Interviewer: The target is the tRNA uridine(34) hydroxylase N-terminal domain-containing protein from Gammaproteobacteria: MTTTLQTPPIVVAALYKFVTLSDFEALREPLRQTMLDNDVKGTLLLAKEGINGTVAGSREGIDGLLAWLTADPRLADIDHKESYCDETPFYRTKVKLKRDRHVRRARYRSQRHCRYLC

The starting nanobody, numbered sequentially along its chain, is: DVQLVESGGGLVHPGGSLRLSCAASGRTDSIATMGWFRQAPGKDREFVAAIYRRSGRTYYADSVQGRFTISRDNDKNSVYLQMNSLKPEDTAVYYCAAISATRYDGGYDFDFYWGRGTQVTVSS

A model of the two together, with the target as the first chain:
């Protein structure tokens, strides 16, 4: 019998940073492909004024995504909040472009499949 | 919701200084980041400076690095932008901005909030 019965939890990372991204449209596909390559699901929003969103994956997958993001000097100190789930709360990988960020983003919930401890 | 009110804009000669203030009100406990953007006539809004609420870490656009300093007063839910060595190209409407994080089942929603702006004019 092993000494642990836990599977590694799914890491849920909520990312955000204010920054001018004049090339935000061109970042969409490389970012999306990086998420796919790391088996990271969820949604990131790109805009000229910054980046934000919530994604989920393995510890290694989230670390790979963060390494890719932080290699860009504009994003080197991107902040994130982590929580953990038994199963992924997201089924798709999406990167969306927002060309006119509104005063307040409409509240929009992802699937309610996750319990997390933070 | 979060409301942001800027003050401190005005007219100044090149090389001069101004200090902008931004007071946040409403659901301020949810604020994760505050900062400043600016918009010159005919241009898109561009990032100027930001400060993380919890850590106090700051960061700046290259064009203002070394000349502008962002600071905070968490007790007053306020941020300040000290602008030194002002240039005509700094002329713009300056907007206070905040990122608010709201917890829900399964993660966080982030909302961006903007003030109405304060005019800064640098003219000889």
């Amino acid at each position: 019998m092993t000494t642990t019965l836990q599977t590694p939890p799914i890491v849920v990372a909520a990312l955000y940073k204010f920054v001018t991204l004049s090339d935000f449209e061109a970042l969409r596909e490389p970012l999306r492909q990086t998420m796919l390559d790391n088996d990271v699901k969820g949604t990131l929003l790109l805009a000229k004024e910054g980046i934000n969103g919530t994604v989920a994956g393995s510890r290694e997958g989230i670390d790979g995504l963060l390494a890719w993001l932080t290699a860009d000097p504009r994003l080197a100190d991107i902040d994130h909040k982590e929580s953990y789930c038994d199963e992924t709360p997201f089924y798709r990988t999406k990167v969306k472009l927002k060309r006119d960020r509104h005063v307040r983003r409409a509240r929009y919930r992802s699937q309610r499949h996750c319990r997390y401890l933070c | 919701d979060v409301q942001l009110v800027e003050s401190g804009g005005g007219l100044v000669h090149p090389g001069g200084s101004l200090r902008l203030s931004c007071a946040a009100s409403g659901r301020t406990d949810s604020i994760a980041t505050m900062g400043w953007f600016r918009q010159a006539p005919g241009k898109d809004r561009e990032f100027v400076a930001a400060i993380y609420r919890r850590s106090g870490r700051t960061y700046y656009a290259d064009s203002v690095q070394g000349r502008f300093t962002i600071s905070r007063d968490n007790d007053k839910n306020s941020v300040y932008l000290q602008m030194n060595s002002l240039k005509p190209e700094d002329t713009a409407v300056y907007y206070c901005a905040a990122i608010s994080a709201t917890r829900y089942d399964g993660g966080y929603d982030f909302d961006f909030y903007w003030g109405r702006g304060t005019q800064v004019t640098v003219s000889s």

Designer: However plausible they seem, the structures and binding effects here are computed, not measured.

Interviewer: Where does a candidate changing the binder's tyrosine 52 to arginine and isoleucine 99 to tryptophan land relative to the starting baseline?

Designer: Far below it, with no reliable predicted pose. In CDR2, Tyr52 touches the target's Asp79 and hydrogen-bonds to its Asp77 backbone. In CDR3, Ile99 rests against the target's Tyr16 and Phe18. Tryptophan may be too bulky there, but either mutation could be responsible.

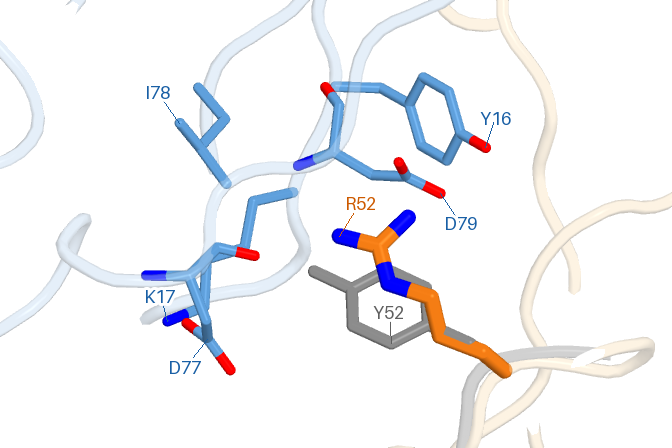
Tyrosine 52 to arginine, overlaid on the earlier pose near the target's Asp77 and Asp79, with the old side chain gray, the new orange and target residues blue. Throughout, dashed lines are the polar contacts of just the one model drawn; the description keeps to bonds found in a majority of the models.

Interviewer: What is the expected effect of alanine 32 to isoleucine, glycine 107 to tyrosine and aspartate 111 to glutamate?

Designer: Enhanced predicted binding, so this becomes the baseline. In CDR1, Ile32 keeps alanine's contact with the target's Tyr16. In CDR3, position 107 trades a backbone hydrogen bond to the target's Tyr116 for packing against its Val12 and Thr54, while Glu111 finds no steady partner. The binder's Phe110 also gains a backbone hydrogen bond to the target's Asn52. Added nonpolar contact may help, though no mutation is isolated.

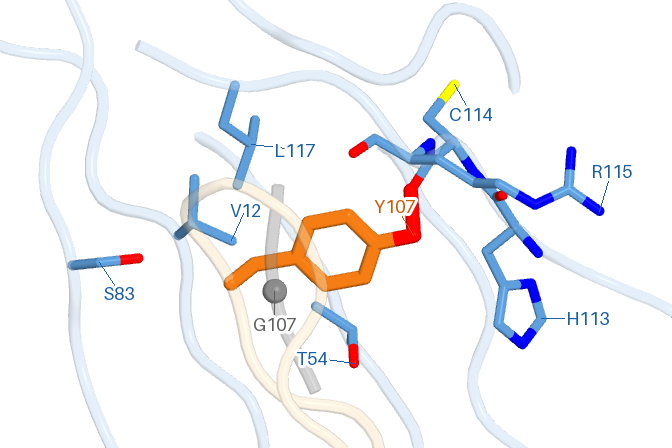
Glycine 107 to tyrosine, near the target's Val12 and Thr54.

Interviewer: Can alanine 97 to glycine with isoleucine 99 to serine be regarded as beneficial?

Designer: No, the pair is predicted to be highly detrimental, leaving no dependable pose. Both original CDR3 residues contact the target's Phe18, and Ile99 also meets its Tyr16. Shrinking them probably removes the nonpolar cover those rings need.

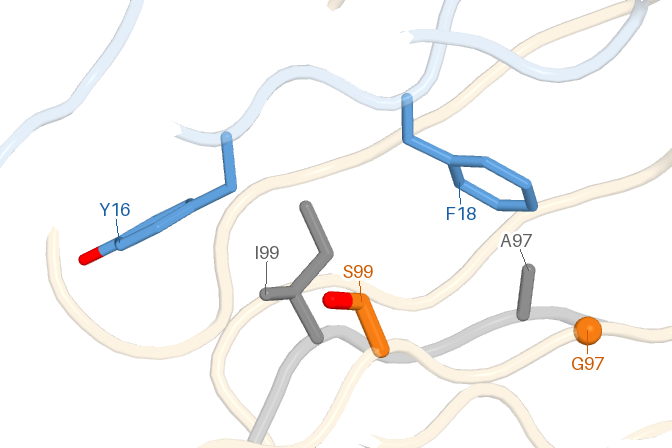
Alanine 97 to glycine and isoleucine 99 to serine, beside the target's Tyr16 and Phe18.

Interviewer: Do aspartate 105 to glutamine, glycine 106 to tyrosine and phenylalanine 110 to leucine reduce binding?

Designer: No, predicted binding roughly holds, and the baseline stays. Within CDR3, Gln105 reaches the target's Leu117, where aspartate had no steady partner. Tyr106 keeps the backbone bond to the target's Ser83 and adds its Cys85, Pro89, Cys114 and Cys118. Leu110 retains the target's Ala14 and Tyr16 but loses Leu15, Lys81 and the Asn52 bond. Gains and losses may cancel.

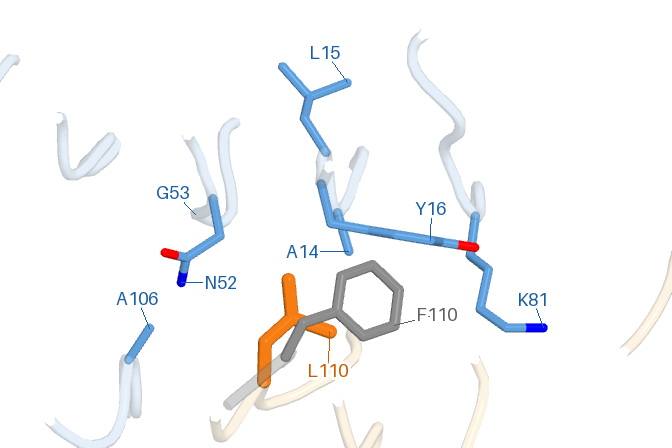
Phenylalanine 110 to leucine, near the target's Ala14, Tyr16 and Asn52.

Interviewer: Do tyrosine 52 to threonine and phenylalanine 112 to isoleucine make the binder stickier?

Designer: No, much less sticky by prediction, with no trustworthy pose. In the baseline, Tyr52 lies against the target's Tyr16, and CDR3's Phe112 against its Phe18 and Asn52. Smaller, branched side chains may fail to replace those flat rings.

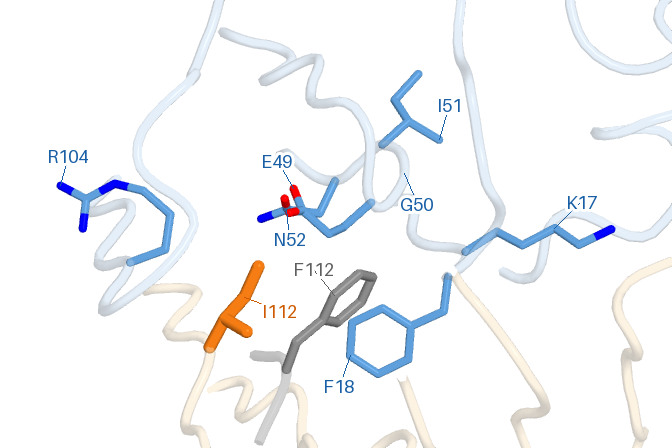
Phenylalanine 112 to isoleucine, near the target's Phe18 and Asn52.

Interviewer: Where does tyrosine 59 to methionine with phenylalanine 110 to tryptophan land?

Designer: Far below the baseline, without a convincing modelled pose. CDR2's Tyr59 contacts the target's Lys17 and Phe18 and hydrogen-bonds to the latter's backbone, which methionine's side chain cannot do. Tryptophan might also crowd Phe110's place by the target's Ala14 and Tyr16.

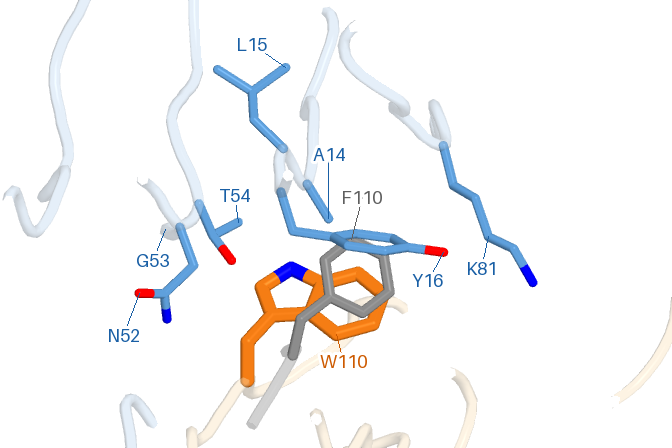
Phenylalanine 110 to tryptophan, near the target's Ala14, Leu15 and Tyr16.

Interviewer: What should we expect from tyrosine 59 to phenylalanine alone?

Designer: Greatly diminished predicted binding, again with no reliable pose. Only the hydroxyl is removed, which suggests that its bond to the target's Phe18 backbone is an anchor. That loss could also explain the previous candidate, so tryptophan's effect at 110 remains unknown.

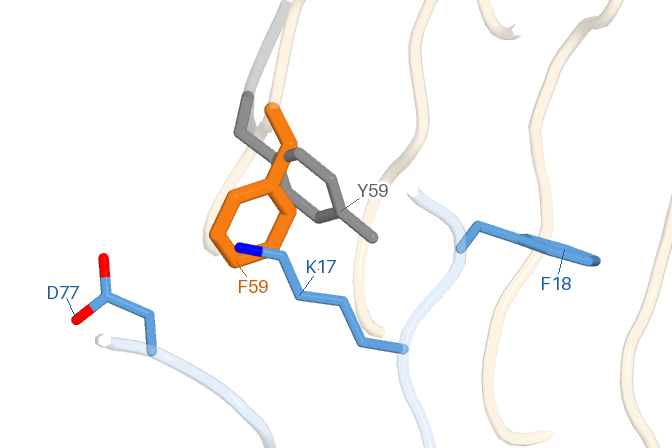
Tyrosine 59 to phenylalanine, beside the target's Lys17 and Phe18.

Interviewer: Is aspartate 105 to alanine with glutamate 111 to aspartate beneficial?

Designer: Yes, it is predicted to be, and it becomes the baseline. Neither old CDR3 residue has a steady partner. Ala105 only grazes the target's Arg115 and Tyr116, and the restored Asp111 brushes its Asn52. Such faint contacts don't explain the gain.

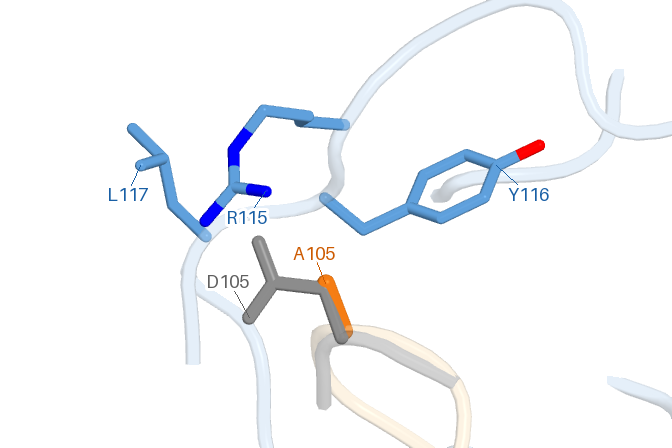
Aspartate 105 to alanine, near the target's Arg115 and Tyr116.

Interviewer: Do tyrosine 52 to valine and tyrosine 107 to serine reduce binding?

Designer: Yes, sharply in the prediction, and no credible pose remains. Tyr52 here touches the target's Tyr16 and hydrogen-bonds to its Asp79, while Tyr107 covers its Val12, Thr54 and Phe90. Valine cannot make that bond and serine offers little packing surface, so both losses may matter.

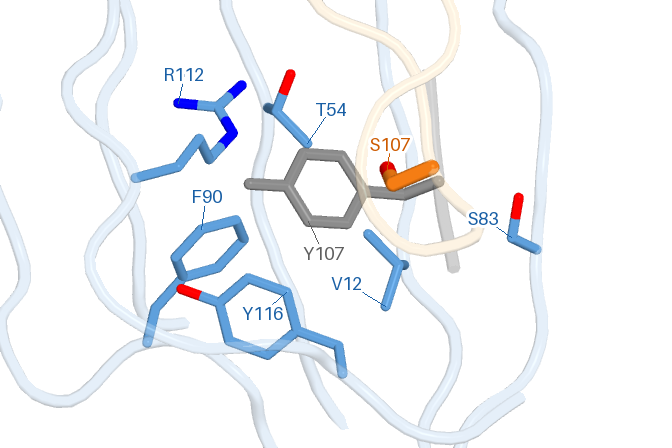
Tyrosine 107 to serine, overlaid on the earlier pose near the target's Val12, Thr54 and Phe90.

Interviewer: Is the binder stickier with glycine 35 to proline and tyrosine 113 to valine?

Designer: No, it is predicted to be far less sticky, with no settled pose. CDR1's Gly35 only skims the target's Phe18, and CDR3's Tyr113 its Arg107, so contacts explain little. Proline may distort the nanobody's own backbone.

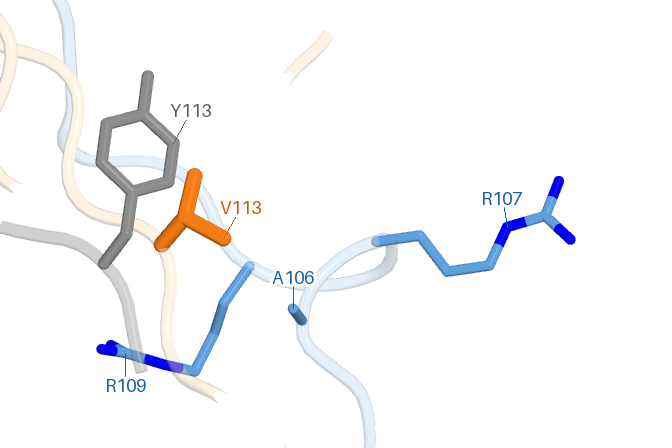
Tyrosine 113 to valine, near the target's Arg107.

Interviewer: Where do glycine 106 to leucine, tyrosine 107 to leucine and tyrosine 108 to phenylalanine put the candidate?

Designer: Far below the baseline in predicted binding. Along this CDR3 stretch, Leu106 loses the backbone bond to the target's Ser83, and Leu107 keeps only its Phe90. Phe108 retains the target's Lys81 and gains Ala14, but loses the backbone bond to Thr54. The binder's Phe110 also loses its bond to the target's Asn52. Since backbone bonds vanish, the loop has probably shifted.

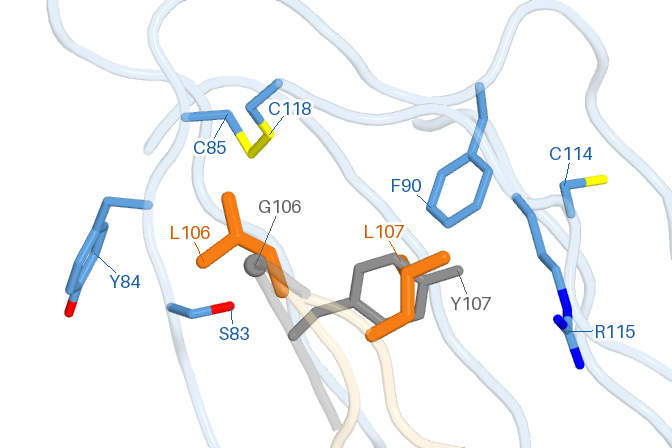
Glycine 106 to leucine and tyrosine 107 to leucine, near the target's Ser83 and Phe90.

Interviewer: What is the expected effect of tyrosine 104 to phenylalanine and aspartate 109 to glutamate?

Designer: Essentially none on predicted binding, so the baseline stays. In CDR3, position 104 loses a glancing contact with the target's Tyr116, and the longer Glu109 loses aspartate's hydrogen bond to its Thr54. The salt bridge from framework Arg45 to the target's Glu49 also disappears. These contacts seem dispensable here.

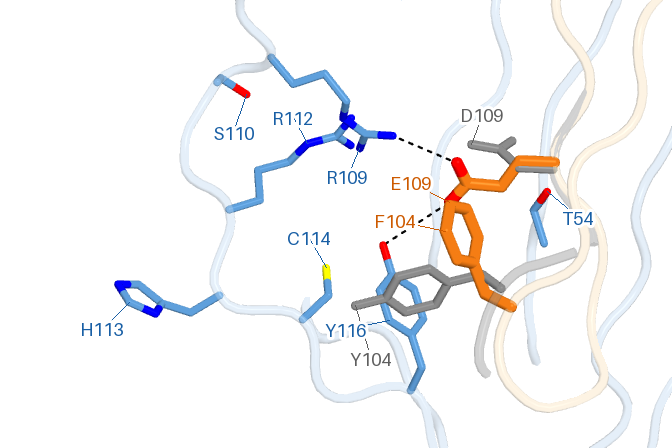
Tyrosine 104 to phenylalanine and aspartate 109 to glutamate, near the target's Thr54 and Tyr116.

Interviewer: Can phenylalanine 110 to lysine be considered beneficial?

Designer: No, it is predicted to be severely detrimental, with no dependable pose. Phe110 sits against the target's Ala14, Leu15 and Tyr16. Leucine was tolerated alongside other mutations, so the likely problem is putting a charge on this nonpolar patch.

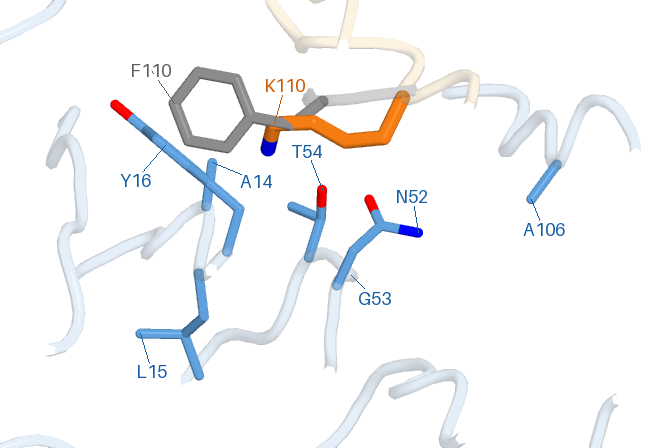
Phenylalanine 110 to lysine, near the target's Ala14, Leu15 and Tyr16.

Interviewer: Does threonine 33 to isoleucine reduce binding?

Designer: No, it increases predicted binding and becomes the baseline. In CDR1, Thr33 touches only the target's Phe18, whereas Ile33 also reaches its Tyr16. Replacing a hydroxyl with hydrocarbon plausibly suits both rings. Elsewhere, the binder's Tyr107 gains the target's Pro89, while Tyr52 and Phe110 lose the target's Tyr16 and Leu15, respectively.

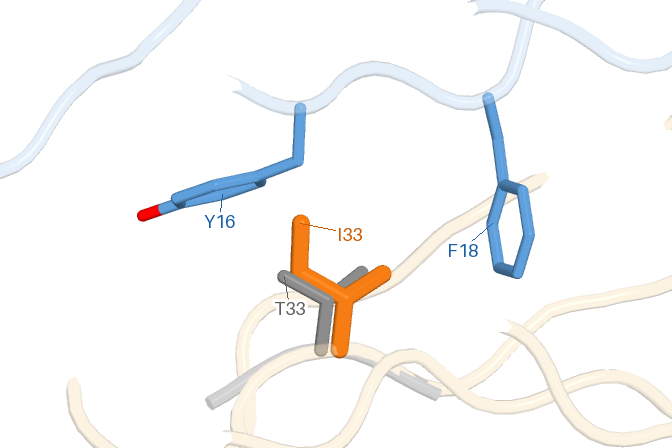
Threonine 33 to isoleucine, beside the target's Tyr16 and Phe18.

Interviewer: Does alanine 97 to valine make the binder stickier?

Designer: No, much less sticky in the model. Valine still contacts the target's Phe18, but the binder's Phe112 loses the target's Gly50, and Arg45 gains a bond to the target's Arg101 backbone. The contacts hardly explain so large a drop, though extra bulk may crowd a tight spot.

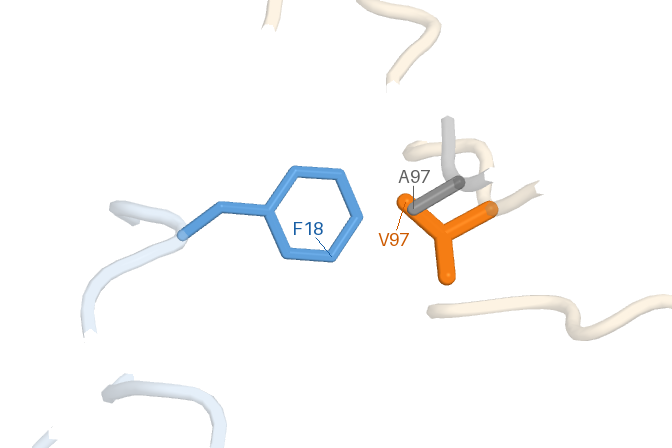
Alanine 97 to valine, beside the target's Phe18.

Interviewer: Where does isoleucine 33 to alanine with tyrosine 107 to glycine land?

Designer: Far below the baseline, with no reliable predicted pose. Ile33 spans the target's Tyr16 and Phe18, and Tyr107 meets its Val12, Thr54, Pro89, Phe90 and Cys114. Trimming both probably strips packing from both patches.

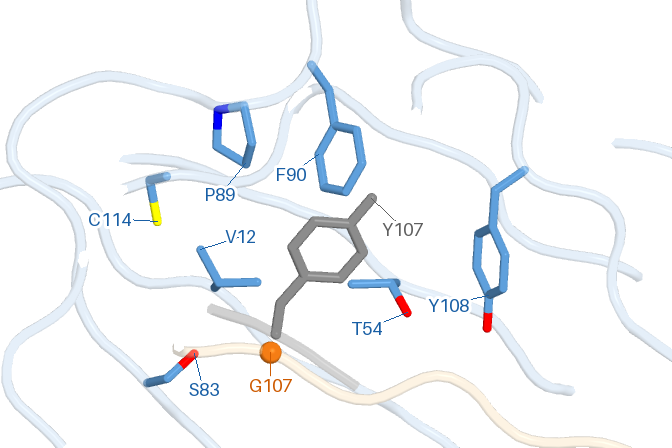
Tyrosine 107 to glycine, near the target's Val12, Thr54, Pro89 and Phe90.

Interviewer: Which design is best overall?

Designer: The one carrying alanine 32 to isoleucine, threonine 33 to isoleucine, aspartate 105 to alanine and glycine 107 to tyrosine. Its modelled interface is confident, and it is predicted to bind far better than the start: DVQLVESGGGLVHPGGSLRLSCAASGRTDSIIIMGWFRQAPGKDREFVAAIYRRSGRTYYADSVQGRFTISRDNDKNSVYLQMNSLKPEDTAVYYCAAISATRYAGYYDFDFYWGRGTQVTVSS

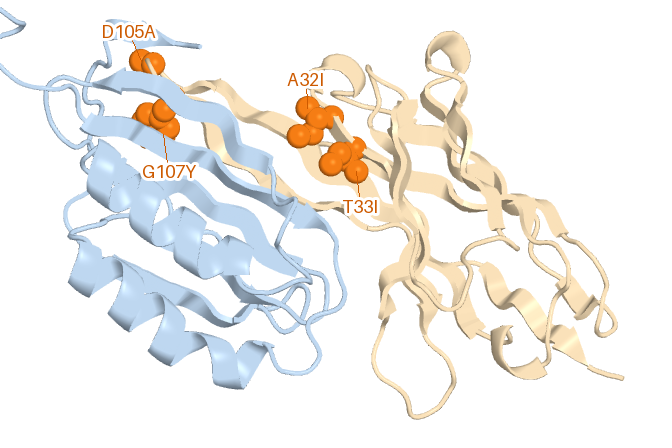
The final complex, with the target pale blue, the binder pale orange and side chains differing from the start as orange spheres.

Interviewer: What does this target want from a binder?

Designer: The predictions favor nonpolar cover for its Tyr16 and Phe18, supplied by the binder's Ile32, Ile33, Ile99 and Phe112, framework Phe37 and Phe47, and a small alanine at 97. They favor tyrosine at 59 for its hydroxyl, a hydrophobic residue at 110, and probably tyrosines at 52 and 107. Backbone bonds from binder positions 106, 108 and 110 to the target's Ser83, Thr54 and Asn52 appear to hold CDR3 in place. Around the edge, the binder's Asp44, Arg45 and Arg57 pair with the target's Lys48, Glu49 and Asp79, and its Asp109 and Asp111 with the target's Arg105.

The clearest things to avoid are phenylalanine at 59, valine at 97 and lysine at 110. Shrinking the main packing residues also looks unfavorable, though that evidence comes from combined mutations.